# Mutating a nanobody against a bacterial DUF4406 domain-containing protein

Target sequence: MTVYIAGPMSDLPDSNYPAFNAVAKKLRAQGIDVRNPAENDAGSTGGTWEHYMRLGLRQLLECDEIMLLPGWRNSRGARIEHHIACELRMTVTEWSA

Starting nanobody, numbered sequentially along the chain: EVQLVESGGGLVQTGGSLRLSCTASGSLSSFNHVGWYRQVPGTQYELVAGINKIGRTKYEDSVKGRFTISRDNAKNTLYLQMNSLKPEDTGMYYCAGLRLATIETSWGQGTQVTVSS

Folding the sequences together gives this model.
Amino acid sequence: MTVYIAGPMSDLPDSNYPAFNAVAKKLRAQGIDVRNPAENDAGSTGGTWEHYMRLGLRQLLECDEIMLLPGWRNSRGARIEHHIACELRMTVTEWSA
Amino acid sequence: EVQLVESGGGLVQTGGSLRLSCTASGSLSSFNHVGWYRQVPGTQYELVAGINKIGRTKYEDSVKGRFTISRDNAKNTLYLQMNSLKPEDTGMYYCAGLRLATIETSWGQGTQVTVSS
Repeated sequence: MTVYIAGPMSDLPDSNYPAFNAVAKKLRAQGIDVRNPAENDAGSTGGTWEHYMRLGLRQLLECDEIMLLPGWRNSRGARIEHHIACELRMTVTEWSA
Repeated sequence: EVQLVESGGGLVQTGGSLRLSCTASGSLSSFNHVGWYRQVPGTQYELVAGINKIGRTKYEDSVKGRFTISRDNAKNTLYLQMNSLKPEDTGMYYCAGLRLATIETSWGQGTQVTVSS
């Protein structure tokens, strides 16, 4: 039982990593397996949006559930992940921080 | 708000079976994940078996093939069928439910399982 975190990244300060990492920490403290796309970019640069989107999608397919961060509706990547999650009948939860 | 109450623990000989039940005072389906955890005194809690809203299950490796988790949402009850019990399965078994929207876990009080050699 694994949760994928989706939300806006490239359009926000620090690529919104603090928001992703905070939710991942809370979920892991509850014993939940988490796929956090903010961890895919371990200081790496030079990748295209399509490169990181492919990494995220591979992770999404490993999960049973998707958690959506605030602002996800304005993110192209998060909207794609949300759509796929719905079509795969994954559980969808909006984070209520 | 939703309380979880375990039952069905007890003393059983090696190779025996027990069925644990966990009854929710409200809607069991309000949890995104429900499961059974166990603790041997002096150790950390470990997930024994879990089931999510869509029915996907996860088992600790040492119990695979011997334990079966199931739920009956109409009765607000989670079950753990425990077969081929070993002394290593001895411990306090807890029912727990997680709500993802708030990232909050509700725990039962536990039921003791003791497997004698």

All structures and binding changes here are computed predictions, not laboratory measurements.

## Round 1: Position 33

With histidine 33 to glycine, predicted binding holds about steady. In CDR1, His33 packs against the target's Met1, Ile32 and Glu65 and hydrogen-bonds to Glu65, whereas glycine only grazes Met1. The binder's Leu98 gains contact with Met1, but other contacts lapse, so it is unclear why the loss costs so little. The starting design remains the parent.

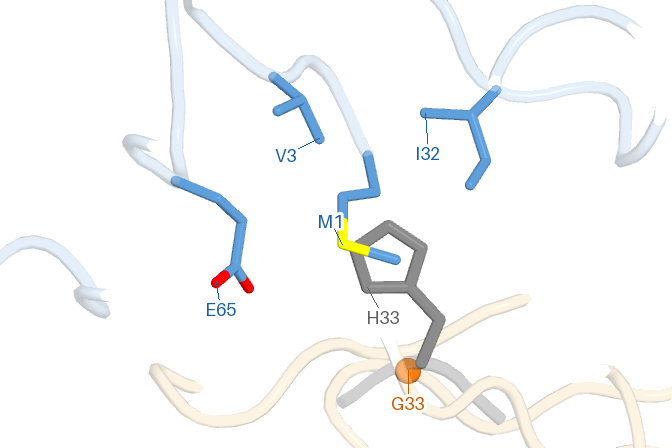
Histidine 33 to glycine beside target Met1, Ile32 and Glu65, with the old side chain gray, the new orange and the target blue. Only one of the repeated predictions is pictured each time, with dashes for its possible hydrogen bonds; the text goes by what most predictions agree on, which may be fewer bonds.

## Round 2: Position 32

In the asparagine 32 to threonine variant, the modelled bond with the target is weaker than in the parent. Asn32, in CDR1, only brushes the target's Glu65, Thr91 and Thr93, yet the variant has no reliable bound position. Such light contacts do not explain the loss, and asparagine stays.

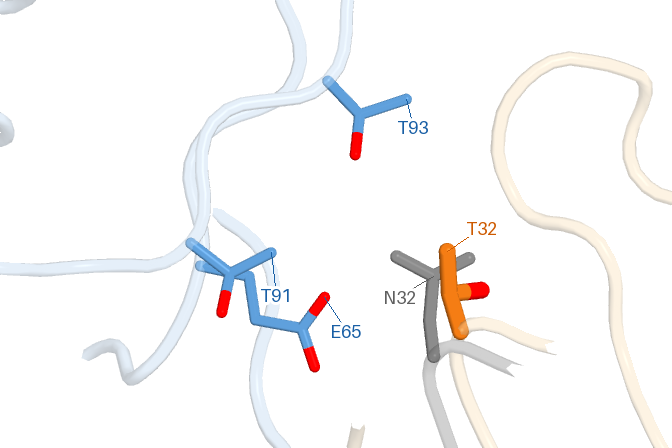
Asparagine 32 to threonine near target Glu65, Thr91 and Thr93.

## Round 3: Positions 100, 103 and 105

Combining leucine 100 to threonine, isoleucine 103 to valine and threonine 105 to isoleucine gives a predicted loss in affinity. In the parent's CDR3, Leu100 packs against the target's Val3, Met67 and Thr93, Ile103 rests on Lys26, Leu27, Met67 and Trp95, and Thr105 hydrogen-bonds to Gln30. The variant cannot be placed confidently and is dropped. It shrinks two hydrophobic side chains and removes a hydroxyl, any of which could matter.

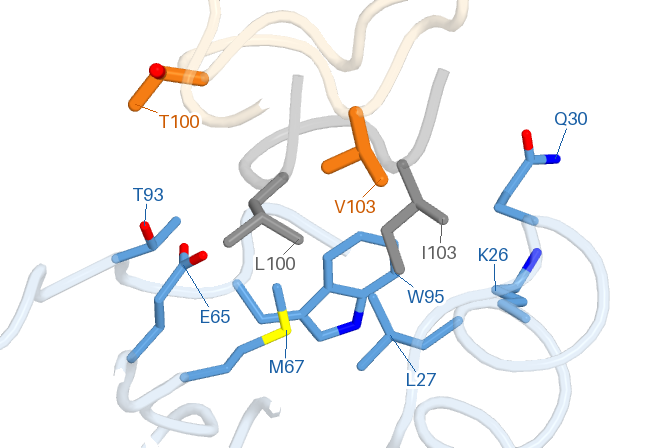
Isoleucine 103 to valine and leucine 100 to threonine, overlaid on the parent's pose near target Leu27, Met67, Thr93 and Trp95.

## Round 4: Position 100

For leucine 100 to tryptophan, the prediction is that binding is down. Leucine's fit against the target's Val3, Met67 and Thr93 gives way to an uncertain docking. This site may be too confined for a rigid double ring, and the parent stands.

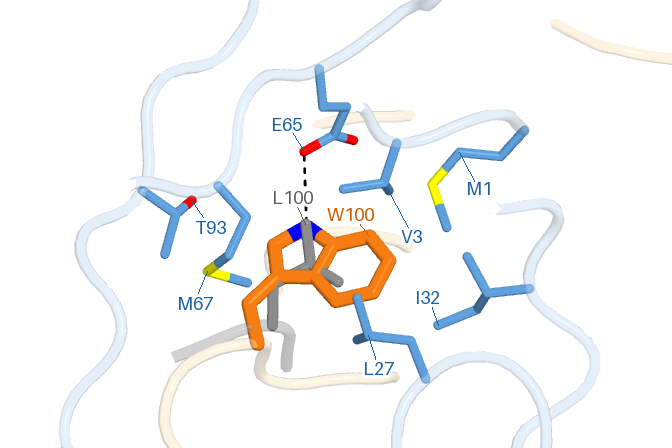
Leucine 100 to tryptophan among target Val3, Met67 and Thr93.

## Round 5: Position 103

Under isoleucine 103 to tryptophan, computed affinity goes up sharply. Tryptophan keeps isoleucine's contacts with the target's Lys26, Leu27 and Trp95 and trades Met67 for Gln30. Its broad ring probably covers more of the nonpolar surface along this helix.

Elsewhere, the binder's Leu47 meets target Gly31, Lys58 hydrogen-bonds to the Gly31 backbone, and Asn52 hydrogen-bonds to Glu65. Although Leu98 leaves the target's Gln30 and Ile32, and Leu100 leaves Val3, this variant becomes the parent.

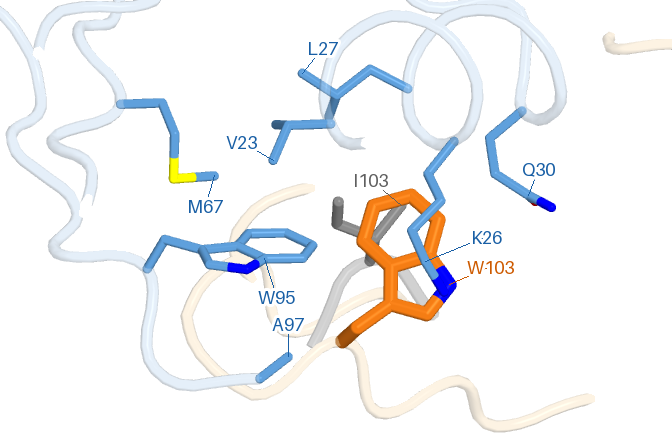
Isoleucine 103 to tryptophan against target Lys26, Leu27, Gln30 and Trp95.

## Round 6: Position 32

With asparagine 32 to glycine, predicted binding weakens greatly. Asn32 lies only loosely against the target's Thr91 and Thr93, but the variant finds no dependable pose and is discarded. Since threonine also fares poorly, asparagine may help shape CDR1, though the contacts cannot establish this.

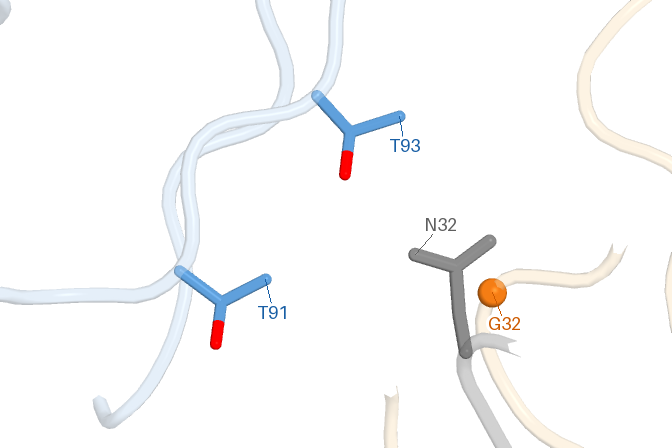
Asparagine 32 to glycine near target Thr91 and Thr93.

## Round 7: Position 52

In the asparagine 52 to lysine variant, the modelled bond is far weaker than in the parent. Asn52, in CDR2, packs against the target's Met1 and hydrogen-bonds to Asp64 and Glu65. Lysine might seem a natural partner for these acids, but it yields no convincing complex. The site probably needs the short reach of an amide, so asparagine is kept.

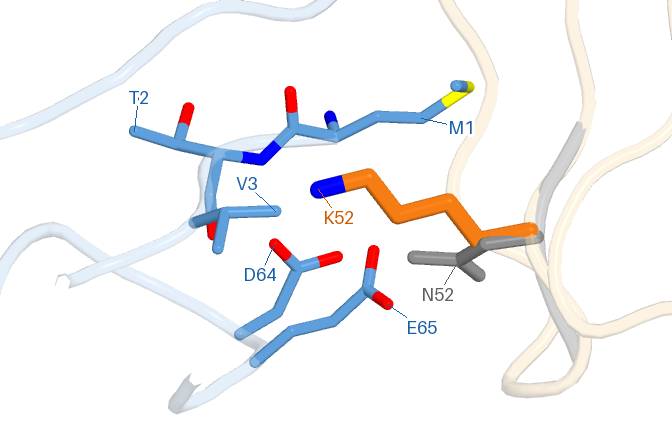
Lysine replacing asparagine 52, overlaid on the parent's pose beside target Met1, Asp64 and Glu65.

## Round 8: Position 100

Leucine 100 to methionine brings a large predicted loss in affinity. Leucine sits against the target's Met67 and Thr93, while with methionine the binder's placement is uncertain. Both are hydrophobic and similar in size, which suggests that leucine's branched shape matters. The parent is unchanged.

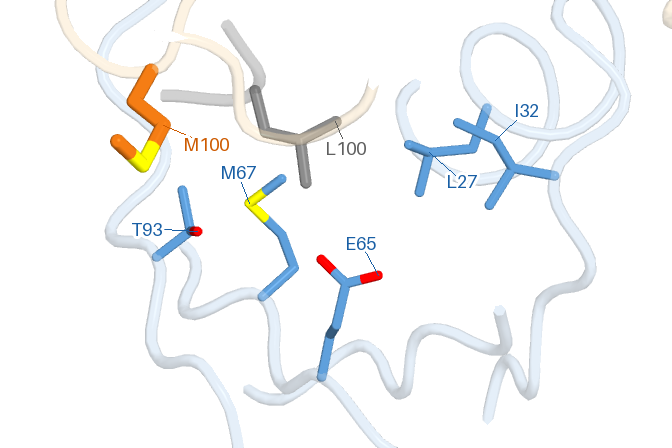
Methionine replacing leucine 100, overlaid on the parent's pose near target Met67 and Thr93.

## Round 9: Position 103

The call for tryptophan 103 to glycine is that predicted binding is far down. Glycine has no side chain to lay against the target's Lys26, Leu27, Gln30 and Trp95, and no trustworthy pose emerges. Hydrophobic bulk here appears to anchor CDR3, and tryptophan stays.

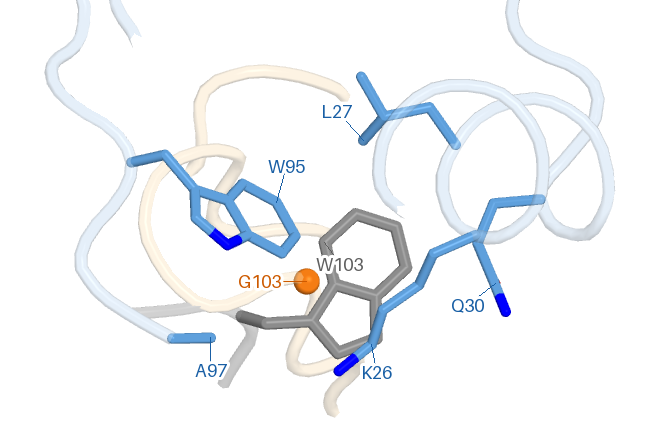
Tryptophan 103 to glycine beside target Lys26, Leu27, Gln30 and Trp95.

## Round 10: Positions 52, 100 and 101

Under asparagine 52 to histidine, leucine 100 to asparagine and alanine 101 to threonine, computed affinity goes down steeply. The mutations affect Asn52's hydrogen bonds to target Asp64 and Glu65, Leu100's packing on Met67 and Thr93, and the CDR3 backbone at Ala101, which pairs with target Ser96 and Ala97. Without a credible pose, the blame cannot be divided, and all three are dropped.

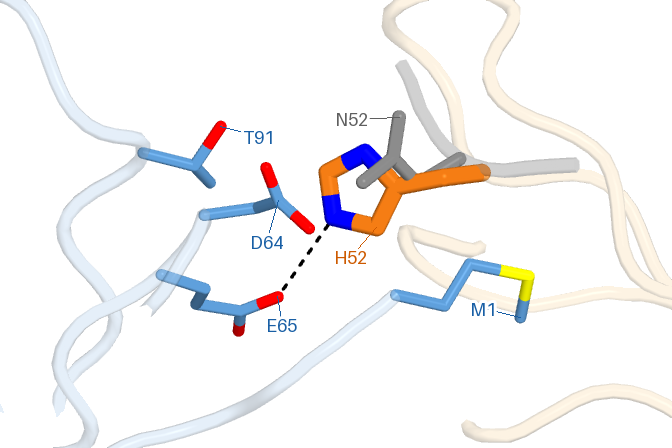
Asparagine 52 to histidine near target Met1, Asp64 and Glu65.

## Round 11: Positions 50, 56 and 101

With glycine 50 to alanine, arginine 56 to lysine and alanine 101 to serine, predicted binding weakens markedly. In CDR2, Gly50 skims the target's Met1 and Arg56 lies against Asp64, while Ala101 makes its backbone hydrogen bonds to the target's tail. Each mutation is conservative, yet together they leave the docking unresolved. The cause is not isolated, and the parent stands.

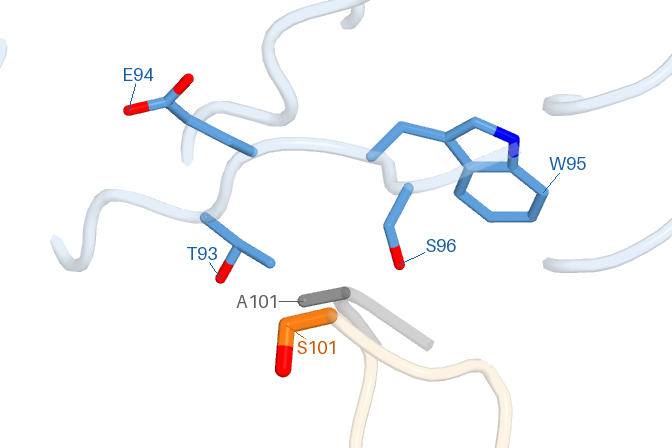
Alanine 101 to serine near target Glu94, Trp95 and Ser96.

## Round 12: Position 100

In the leucine 100 to tryptophan variant, now made alongside Trp103, the modelled bond is much weaker than in the parent. Leucine's packing on the target's Met67 and Thr93 is again replaced by an unreliable pose. The ring seems to fit no better in this background and is set aside.

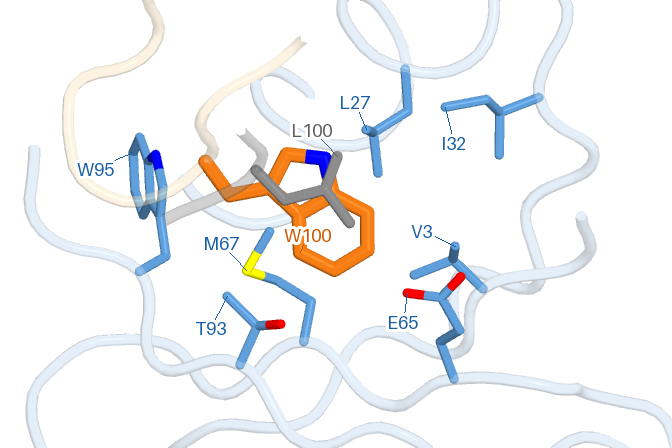
Leucine 100 to tryptophan near target Leu27, Met67 and Thr93.

## Round 13: Position 100

Leucine 100 to serine gives a large predicted loss in affinity. Small, polar serine probably cannot fill leucine's place against the target's Met67 and Thr93, and the binder has no settled position. Leucine is retained, having now outperformed larger, smaller and similarly sized replacements.

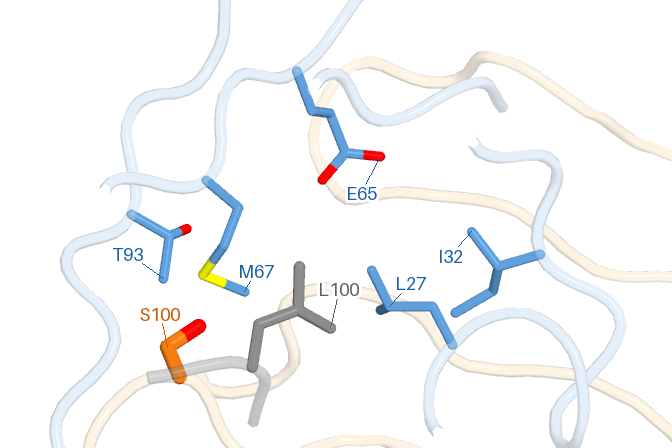
Serine replacing leucine 100, overlaid on the parent's pose near target Met67 and Thr93.

## Round 14: Position 33

For histidine 33 to methionine, the prediction is that binding is sharply down. Methionine cannot reproduce histidine's hydrogen bond to target Glu65, and the packing on Met1 and Ile32 is no longer confidently modelled. Glycine also lacks that bond but is tolerated in the starting design, so methionine's shape or the changed parent may be responsible. Histidine stays.

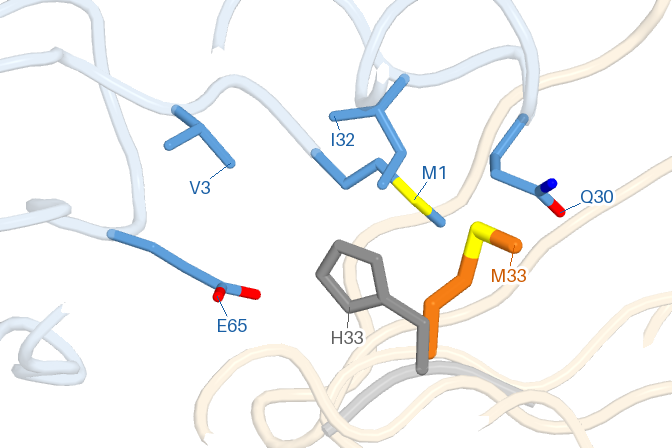
Histidine 33 to methionine beside target Met1, Ile32 and Glu65.

## Round 15: Position 54

Under isoleucine 54 to leucine, computed affinity goes up. In CDR2, isoleucine only grazes the target's Asp64 and Thr91, whereas leucine packs against Asp64. Branching one carbon farther from the backbone probably lets it sit closer. The binder's Leu100 loses contact with target Thr93, but the variant becomes the parent, carrying Leu54 and Trp103.

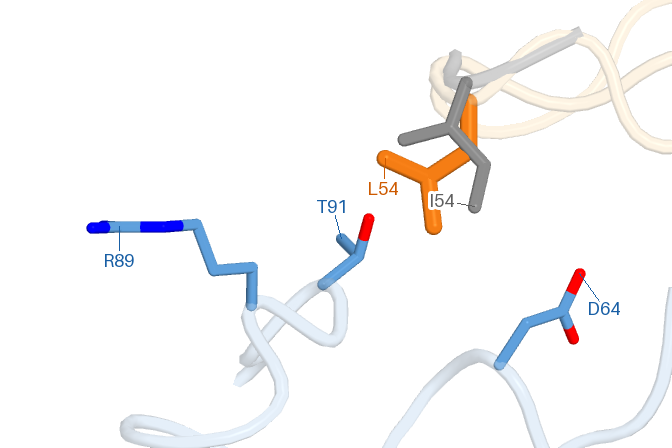
Isoleucine 54 to leucine near target Asp64, Arg89 and Thr91.

## Round 16: Positions 32, 33 and 51

With asparagine 32 to histidine, histidine 33 to tyrosine and isoleucine 51 to valine, predicted binding weakens greatly. His32, reaching farther than asparagine, hydrogen-bonds to target Glu65 and packs on Thr93. Tyr33 keeps the bond to Glu65 and the packing on Met1 and Ile32, and adds Leu27. Val51, in CDR2, loses isoleucine's faint contact with Met1.

However, the whole binder shifts. Its Asn52 loses the hydrogen bonds to target Asp64 and Glu65, and Leu54 moves from Asp64 to Thr91. These losses may outweigh the new contacts, and none of the mutations is kept.

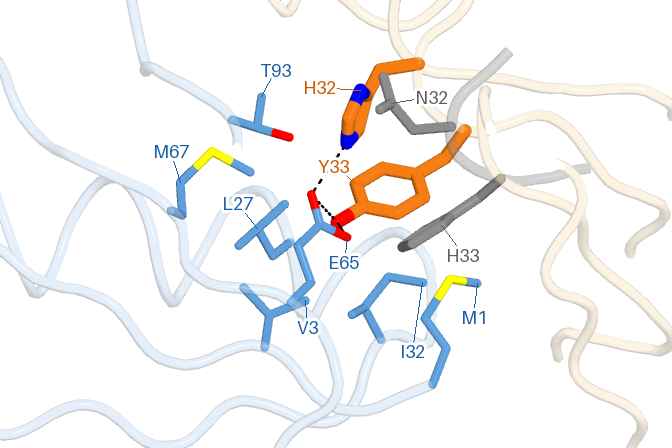
Histidine 33 to tyrosine and asparagine 32 to histidine near target Met1, Ile32, Glu65 and Thr93.

## Round 17: Position 101

In the alanine 101 to serine variant, the modelled bond is weaker than in the parent. Serine preserves the backbone hydrogen bonds to target Ser96 and Ala97, and its hydroxyl adds no contact. The binder's framework residue Tyr37 loses a hydrogen bond to target Gln30, but this does not clearly account for the result. The parent is unchanged.

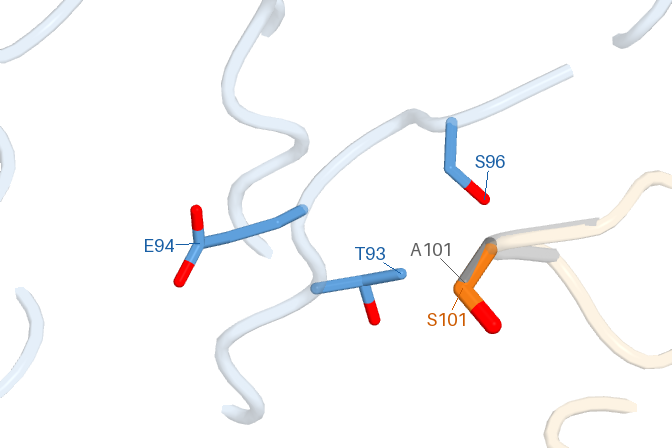
Alanine 101 to serine near target Thr93, Glu94 and Ser96.

## Round 18: Positions 99, 101 and 103

Combining arginine 99 to tyrosine, alanine 101 to serine and tryptophan 103 to leucine gives a predicted gain in affinity. Neither residue at CDR3 position 99 contacts the target steadily. Ser101 keeps the backbone bonding to target Ser96 but not Ala97. Leu103 retains the target's Lys26, Leu27 and Trp95 and exchanges Gln30 for Val23 and Met67, perhaps nestling better among nonpolar groups.

The binder's Asn32 gains a hydrogen bond to target Thr93, Leu100 moves from Met67 to Leu27 and Thr93, and Tyr37 loses a hydrogen bond to Gln30. All three mutations are kept. None can be credited separately, and serine alone is unfavorable in round 17.

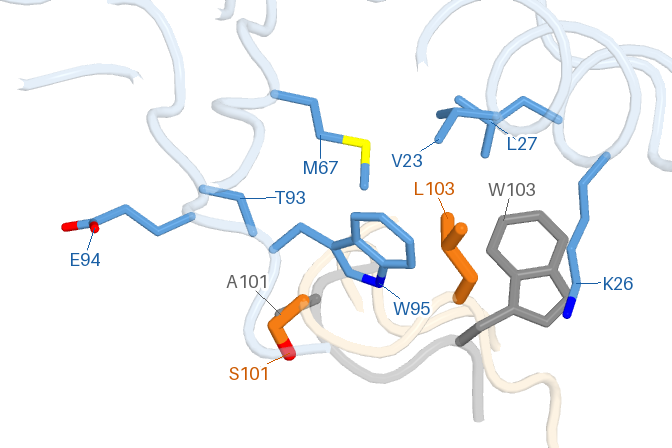
Tryptophan 103 to leucine and alanine 101 to serine near target Val23, Leu27, Met67 and Trp95.

## The final design

The best design carries Leu54, Tyr99, Ser101 and Leu103. Its interface is confidently modelled, and it is predicted to bind far better than the starting nanobody.

Final sequence: EVQLVESGGGLVQTGGSLRLSCTASGSLSSFNHVGWYRQVPGTQYELVAGINKLGRTKYEDSVKGRFTISRDNAKNTLYLQMNSLKPEDTGMYYCAGLYLSTLETSWGQGTQVTVSS

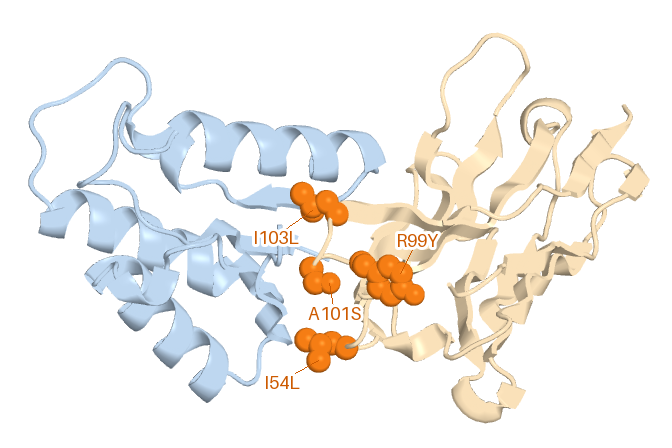
The final complex, with the target pale blue, the binder pale orange and the side chains that differ from the start as orange spheres.

## What the target wants

The predictions favor a substantial hydrophobic side chain at binder position 103, facing the target's Lys26, Leu27 and Trp95. Tryptophan serves well, as does leucine in the final combination. Position 100 favors leucine, and the backbone at 101 pairs with target Ser96.

At the target's acidic Asp64 and Glu65, the predictions favor a short hydrogen-bonding Asn52, supported by His33, with Leu54 and Arg56 packed against Asp64. The binder's Asn32 hydrogen-bonds to target Thr93, Lys58 forms a salt bridge with Asp33, and Tyr37 and Thr105 engage Gln30, although those last three binder residues are never varied alone.

The predictions argue against glycine at 103, tryptophan, methionine or serine at 100, lysine at 52, methionine at 33, and threonine or glycine at 32. Complementary charge and added contacts appear to help only when the surrounding fit is preserved.